# Exploring a minibinder for a bacterial HIT domain protein

The target is a bacterial HIT domain-containing protein, possibly just one domain of it. Its binding site spans strands and loops, mixing aromatic side chains with charged ones.

Target sequence: MIYENDYIYIELEKHEVPWLKIFAKRKCKEMSECDKTTKEIIYRALEIIEKEMIEYFKPDKINIASFGNYVQQVHWHIQARFQNDSFFPEPLWGQKQREGNVALPSMEVFIEKVREKLAAAI

Starting binder, a helical design of 91 residues: MDFDFRDEFERRRFNLGARFIRQAFAELGERGDDQDEAEEIAHRAVLAVIRGEIDRDEAERSLDSVPFDDPAVERKIRDALSHAVTVVRNV

Co-folded model of the target and the binder:
């Protein structure tokens, strides 16, 4: 767990690309079941993380998605994607396309920057 | 290899991950007893992750008992397990 407040918590998914997951603290099955504040905070967290990922990692694309067929608590994925990552342009749970060659600056430094910005804003 | 799935939902989730394990072993060609053991361990680890019995790190360490003698084979099998765990955790 890298960040938590009254409405959400955020986890790092271990992977070759930067990948964070934002969970609604209340176990809503669907977004429409989440309270307005939780939905607003999710959107703000996505925006803050996206901007930091772009600045820090300079990815080719940000992917943002929410599923939940198996883990049915509302949560959102945000991933920094690179044309030379192992799966591009496929989703990260698809078929491997190549041996990835992504060189990332320190994930720990990135996480601290994100945590500081989230704490100031949400 | 047969597993006692709790329901159809668990079986389908398991198969989403297990296909990548089977693919990796099919690509390796010749198989020894230690590769058969590794495949069984990998499949059991994926199911244990689905059931919440172990986490990703525990699943990845499950192969530490296998006496791999070829680093390229070891990397391929470990990568397949890591990817299968990613799939079942995030679908």
């Amino acid at each position: 767990m890298i960040y938590e407040n009254d409405y959400i918590y955020i986890e790092l998914e271990k992977h070759e690309v930067p990948w964070l997951k934002i969970f609604a603290k209340r176990k809503c099955k669907e977004m429409s079941e989440c309270d307005k504040t939780t939905k607003e905070i999710i959107y703000r967290a996505l925006e803050i993380i996206e901007k930091e990922m772009i600045e820090y990692f300079k990815p080719d694309k940000i992917n943002i998605a929410s599923f939940g067929n198996y883990v049915q608590q509302v949560h959102w994925h945000i991933q920094a994607r690179f044309q030379n990552d192992s799966f591009f342009p496929e989703p990260l749970w698809g078929q491997k396309q190549r041996e990835g060659n992504v060189a990332l600056p320190s994930m720990e430094v990135f996480i601290e920057k994100v945590r500081e910005k989230l704490a100031a804003a949400i | 290899m047969d597993f006692d799935f709790r329901d159809e939902f668990e079986r389908r989730r398991f198969n989403l991950g297990a296909r990548f394990i089977r693919q990796a072993f099919a690509e390796l060609g010749e198989r020894g007893d230690d590769q058969d053991e590794a495949e069984e361990i990998a499949h059991r680890a994926v199911l244990a992750v689905i059931r919440g019995e172990i986490d990703r790190d525990e699943a990845e360490r499950s192969l530490d008992s296998v006496p791999f003698d070829d680093p390229a084979v070891e990397r391929k099998i470990r990568d397949a397990l890591s990817h299968a765990v990613t799939v079942v955790r995030n679908v």

The binder's fourth helix lies against target Trp19, Phe87 and Trp93, while its first helix meets target Tyr70. All structures and outcomes here come from comparing computed models, not from measurements.

## Tyrosine in place of Arg12, leucine in place of Thr86

What do less polar residues do in the first and fourth helices?

Prediction: The mutant ranks far worse than the start. Arg12 only grazes target Tyr70, whereas Thr86 rests on target Trp19. Leucine may crowd that ring, but the model cannot place the mutant reliably, and either replacement could be responsible.

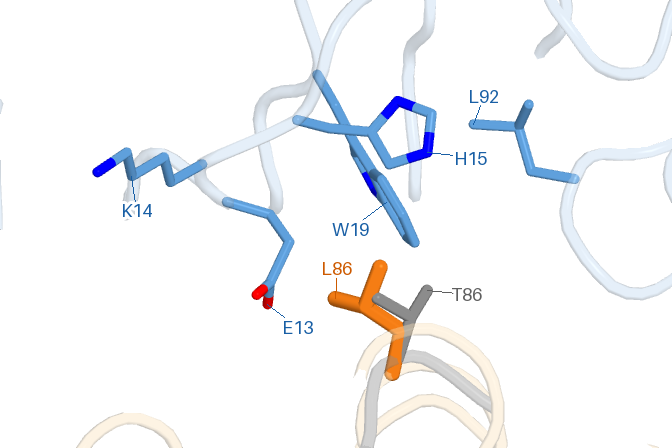
Leucine (orange) in place of Thr86 (gray), with target residues including Trp19 and Leu92 in blue. Dashes in these pictures mark polar contacts in a single prediction; the text follows the consensus of the predictions, so the two can differ.

## Methionine in place of Phe9, asparagine in place of His83

Can the same two helices each give up a ring?

Prediction: Binding is predicted to weaken. Phe9 just brushes target Tyr70, but His83 lies against target Phe87 and Trp93 and hydrogen-bonds to the Gly94 backbone. Asparagine probably covers those rings less well, though the mutant's position is uncertain.

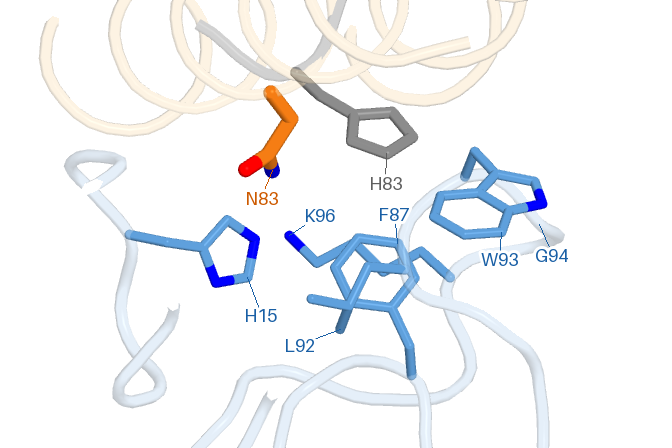
Asparagine in place of His83, near target Phe87, Trp93 and Gly94.

## Tyrosine in place of Asp79, valine in place of Arg89

What if the fourth helix sheds two charges?

Prediction: The pair is predicted to be harmless but no improvement, and is not kept. Tyr79 trades an acid near target Glu99 for a hydrogen bond to target Glu16. Valine gives up Arg89's salt bridge to target Glu13. Gains and losses, here and elsewhere, may cancel.

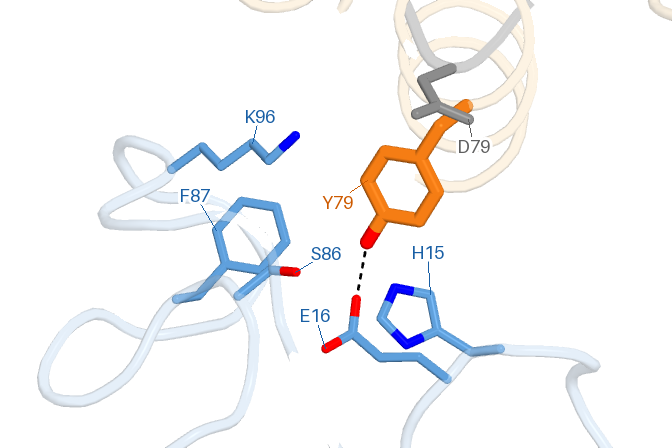
Tyrosine in place of Asp79, near target Glu16, Phe87 and Lys96.

## Tyrosine in place of Phe9, aspartate in place of His83

How do an added hydroxyl and an acid fare?

Prediction: The calculation disfavors them, finding no dependable binding arrangement. A short, charged aspartate seems a poor substitute for histidine against target Phe87 and Trp93, although Tyr9 may contribute.

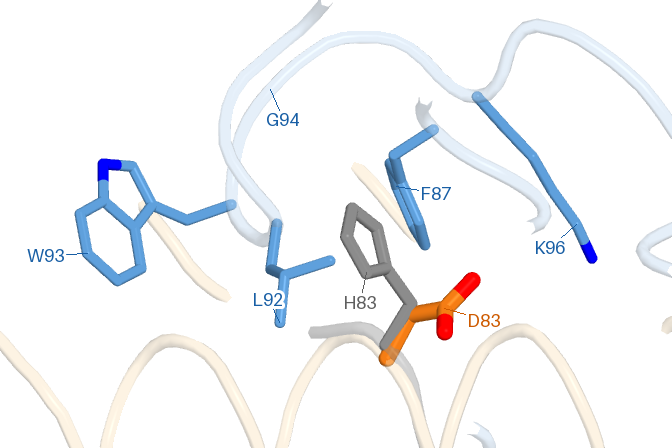
Aspartate in place of His83, near target Phe87, Trp93 and Gly94.

## Tryptophan in place of Arg12, aspartate in place of Asn90

What about a large ring in the first helix and an acid near the chain's end?

Prediction: This mutant is less likely to bind, by the model. Asn90 hydrogen-bonds to target Glu13 and Lys21 while nestling among Trp19, His77 and Trp93. Aspartate lacks the amide's hydrogen-bond donor and could repel Glu13, but there is no trustworthy structure to check.

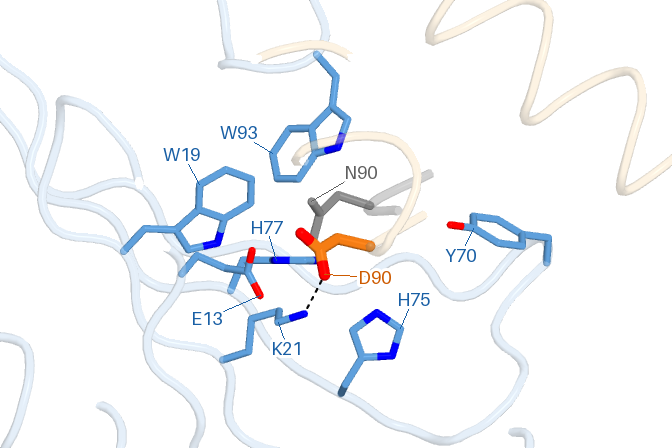
Aspartate in place of Asn90, near target Glu13, Trp19, Lys21 and Trp93.

## Isoleucine in place of Thr86, valine in place of Arg89

Do branched hydrocarbons suit the fourth helix?

Prediction: They rank worse, with the binder's placement unresolved. Valine cannot form the salt bridge to target Glu13, and isoleucine may fit target Trp19 less neatly than threonine. The earlier Val89 mutant holds level, perhaps because Tyr79 compensates there.

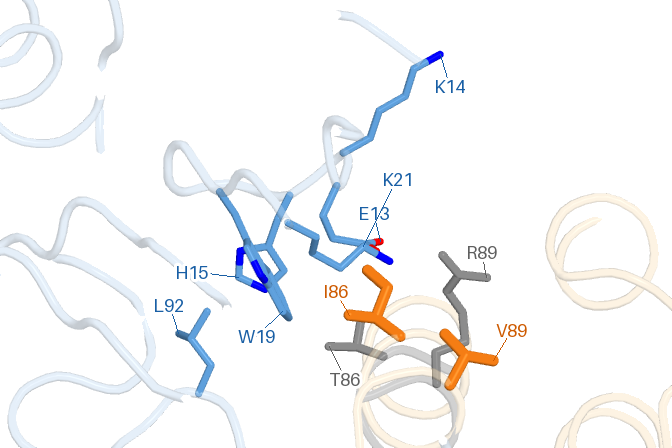
Isoleucine in place of Thr86 and valine in place of Arg89, near target Glu13, Trp19 and Lys21.

## Tryptophan in place of Asp79, phenylalanine in place of Val87

How does that helix take two aromatic rings?

Prediction: The pair is predicted to be harmful. Trp79 settles against target Phe87 and Lys96, but the binder's new phenylalanine hardly meets target Trp93, where valine sits snugly. That loss may outweigh the new packing.

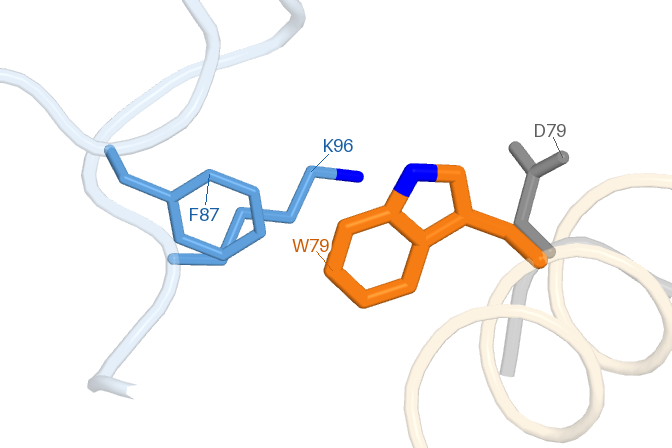
Tryptophan in place of Asp79, beside target Phe87 and Lys96.

## Methionine in place of Phe20, glutamine in place of Asn90

What comes of two fairly conservative replacements?

Prediction: They are strongly disfavored by the calculation, and no convincing complex emerges. Phe20, in the first helix, covers target Gly94. Glutamine keeps Asn90's amide, but its extra carbon may misalign the bonds to target Glu13 and Lys21. Either change could matter.

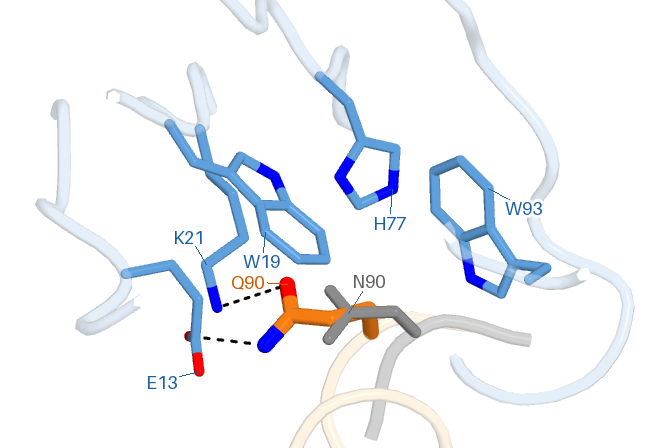
Glutamine in place of Asn90, among target Glu13, Trp19, Lys21, His77 and Trp93.

## Leucine in place of Arg13, tyrosine in place of Arg89

What happens when two arginines give way to neutral residues?

Prediction: Binding is predicted to strengthen, making this the running best. Leu13, in the first helix, keeps arginine's contact with target Tyr70, and its hydrocarbon may suit that ring better. Tyr89 exchanges the salt bridge to target Glu13 for packing against Tyr70 and Val71. The whole binder also shifts, so credit is hard to assign.

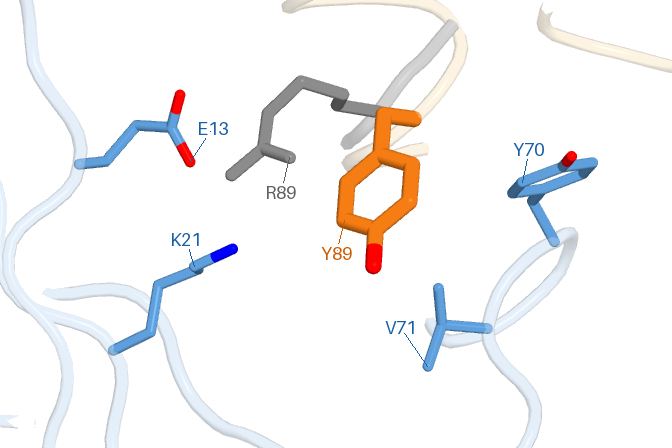
Tyrosine in place of Arg89, with target Glu13, Lys21, Tyr70 and Val71.

## Methionine in place of Leu16, arginine in place of Tyr89

What if arginine returns, alongside a more flexible residue in the first helix?

Prediction: The mutant ranks better and becomes the running best. Arg89 regains its salt bridge to target Glu13, despite the positive Lys21 nearby, and binder Phe9 now leans on target Tyr70. Leu16 only skims target Trp93 and Met16 has no lasting contact, so methionine's role is unclear.

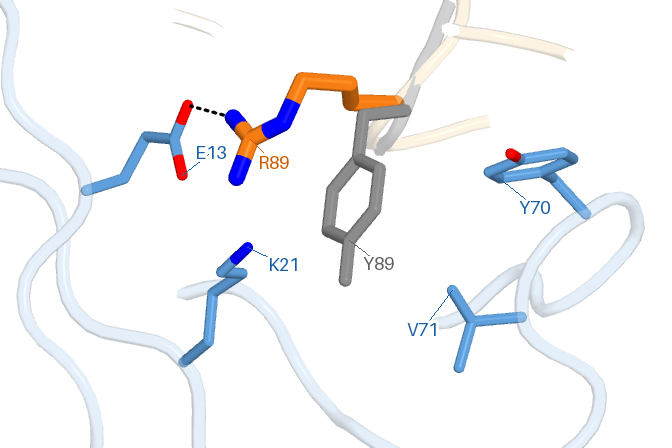
Arginine in place of Tyr89, with target Glu13, Lys21, Tyr70 and Val71.

## Glycine in place of Leu13, histidine in place of Ile50

Can the first and second helices each spare a hydrophobic side chain?

Prediction: Binding is predicted to weaken sharply. Glycine loses nearly all of leucine's contact with target Tyr70. His50 lies against that ring, where Ile50 offers a backbone hydrogen bond, and binder Val49 loses its own bond to it. Tyr70 appears less securely held.

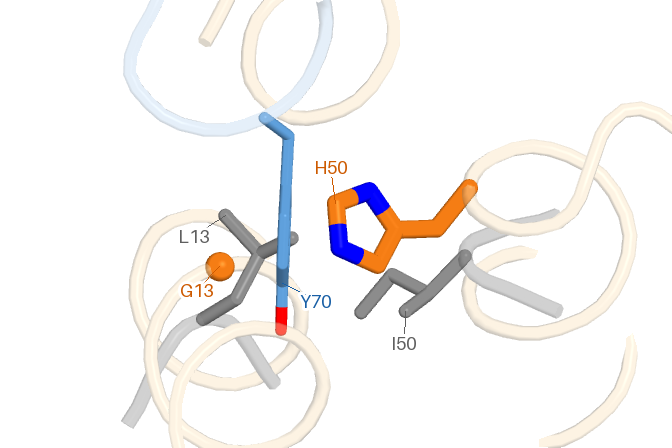
Histidine in place of Ile50 and glycine in place of Leu13, around target Tyr70.

## Threonine in place of Asp2, valine in place of Ile21

Do modest changes in the opening loop and first helix register?

Prediction: The ranking is essentially unchanged, and the running best stays. Neither position touches the target consistently, before or after, which probably explains it.

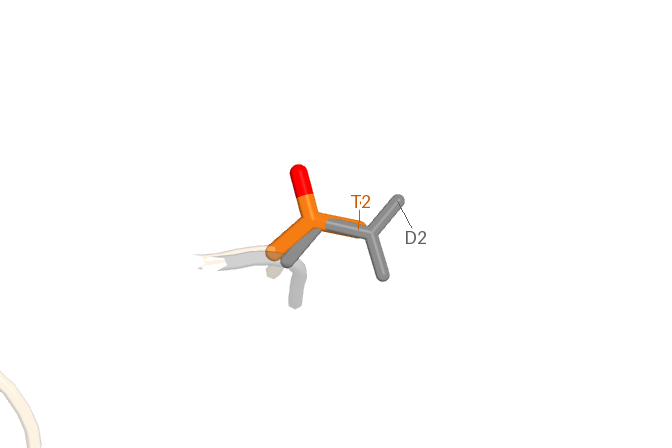
Threonine in place of Asp2, with no target residue close enough to draw.

## Aspartate in place of Arg56, asparagine in place of Val91

What follows from reversing a charge in the third helix and making the last residue polar?

Prediction: By the model, this mutant is far less likely to bind. Arg56's salt bridge to target Glu13 becomes a meeting of two acids, which probably repel. Asn91 retains the backbone hydrogen bonds to target Asn69 and Tyr70, but binder His83 loses its bond to target Gly94.

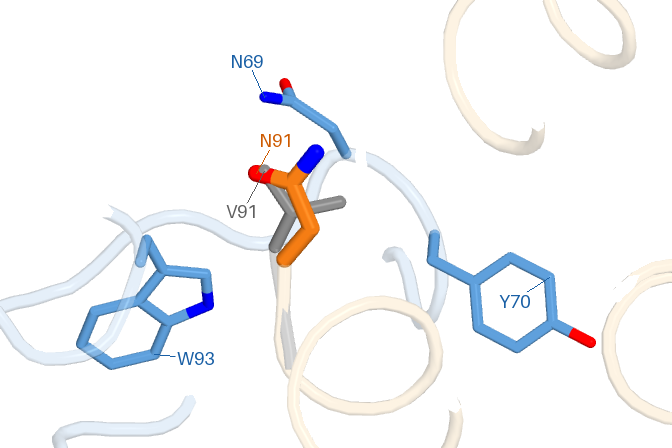
Asparagine in place of Val91, near target Asn69, Tyr70 and Trp93.

## Glutamine in place of Arg56, histidine in place of Arg75

How does trimming positive charge from the third and fourth helices play out?

Prediction: The calculation favors it, and both replacements join the running best. Gln56 gives up arginine's contacts with target Glu13 and Lys14, but His75 hydrogen-bonds to target Glu99, which Arg75 scarcely reaches. Binder Asp79 and Val91 gain packing against target Lys96 and Trp93, respectively. The salt bridge at position 56 thus seems dispensable here.

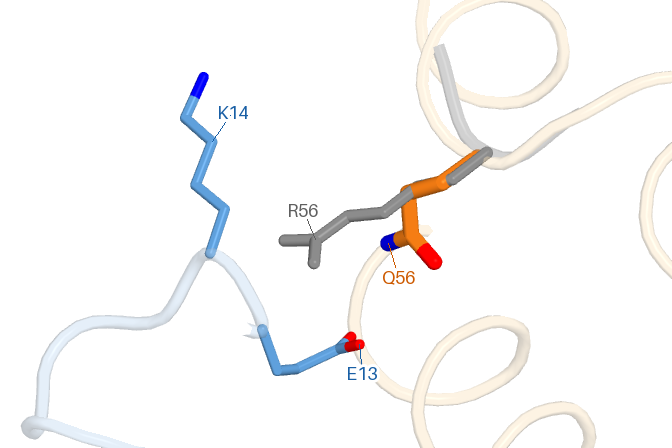
Glutamine in place of Arg56, with target Glu13 and Lys14.

## Histidine in place of Leu13, arginine in place of His75

What if the first helix takes a polar ring while position 75 reverts?

Prediction: The result ranks far worse. Arg75 forfeits the hydrogen bond to target Glu99. His13 still meets target Tyr70, yet binder Val49 and Ile50 lose their backbone bonds to it, suggesting that merely touching this ring is not enough.

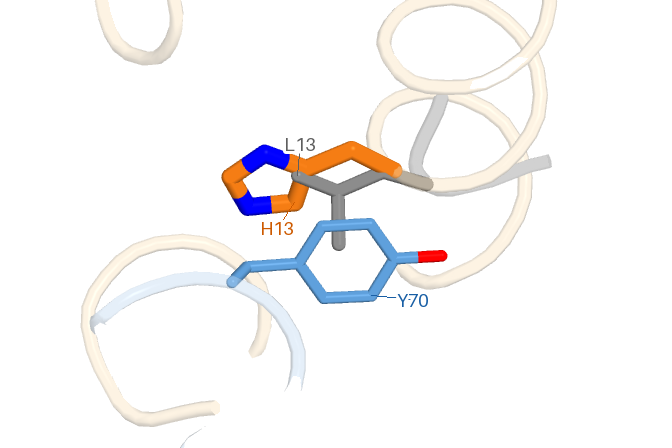
Histidine in place of Leu13, beside target Tyr70.

## Methionine in place of Ile50, lysine in place of His83

Do long, flexible side chains suit the second and fourth helices?

Prediction: The pair is predicted to be very harmful. Position 50 loses its backbone bond to target Tyr70. Lys83 still lies against target Phe87, but bonds to the backbone of Leu92 instead of Gly94. Disturbing both patches may explain the drop.

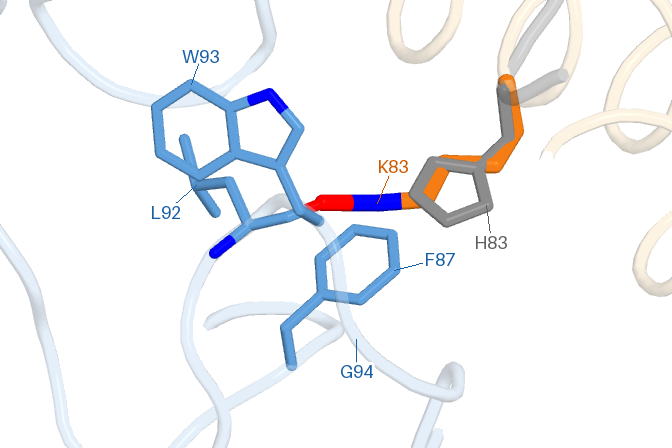
Lysine in place of His83, near target Phe87, Leu92, Trp93 and Gly94.

## The overall best design

The best design carries leucine in place of Arg13, methionine in place of Leu16, glutamine in place of Arg56 and histidine in place of Arg75. It ranks far better than the start, and its interface is confidently predicted.

Final sequence: MDFDFRDEFERRLFNMGARFIRQAFAELGERGDDQDEAEEIAHRAVLAVIRGEIDQDEAERSLDSVPFDDPAVEHKIRDALSHAVTVVRNV

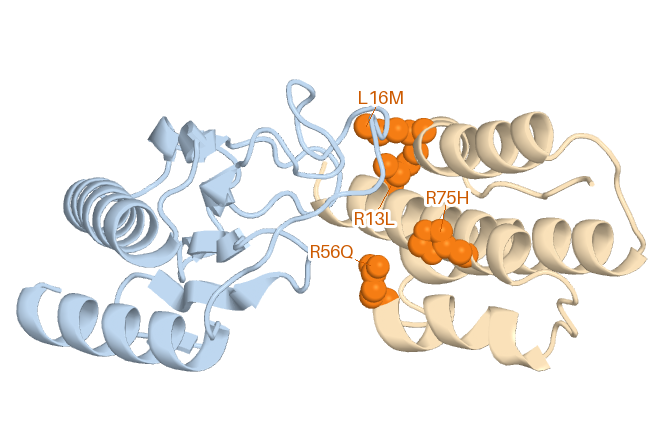
The final complex, with the target pale blue, the binder pale orange and side chains that differ from the start as orange spheres.

## What this target wants from a binder

The predictions favor a fourth helix with compact residues against the target's rings: Thr86 on target Trp19, Val87 on target Trp93, and His83 spanning target Phe87 and Gly94. Asn90 supplies a short, neutral amide for target Glu13 and Lys21. Around them, binder Arg89 and Asp79 pair with the opposite charges of target Glu13 and Lys96, and binder His75 hydrogen-bonds to target Glu99.

Target Tyr70 appears to be another anchor, best served by hydrophobic Leu13 and backbone hydrogen bonds from binder Val49, Ile50 and Val91.

The calculations disfavor mutants that replace His83 or Asn90, enlarge positions 86 or 87, put an acid at 56 near target Glu13, or loosen the bonds around target Tyr70. Because the replacements come in pairs, these single-position preferences remain inferences.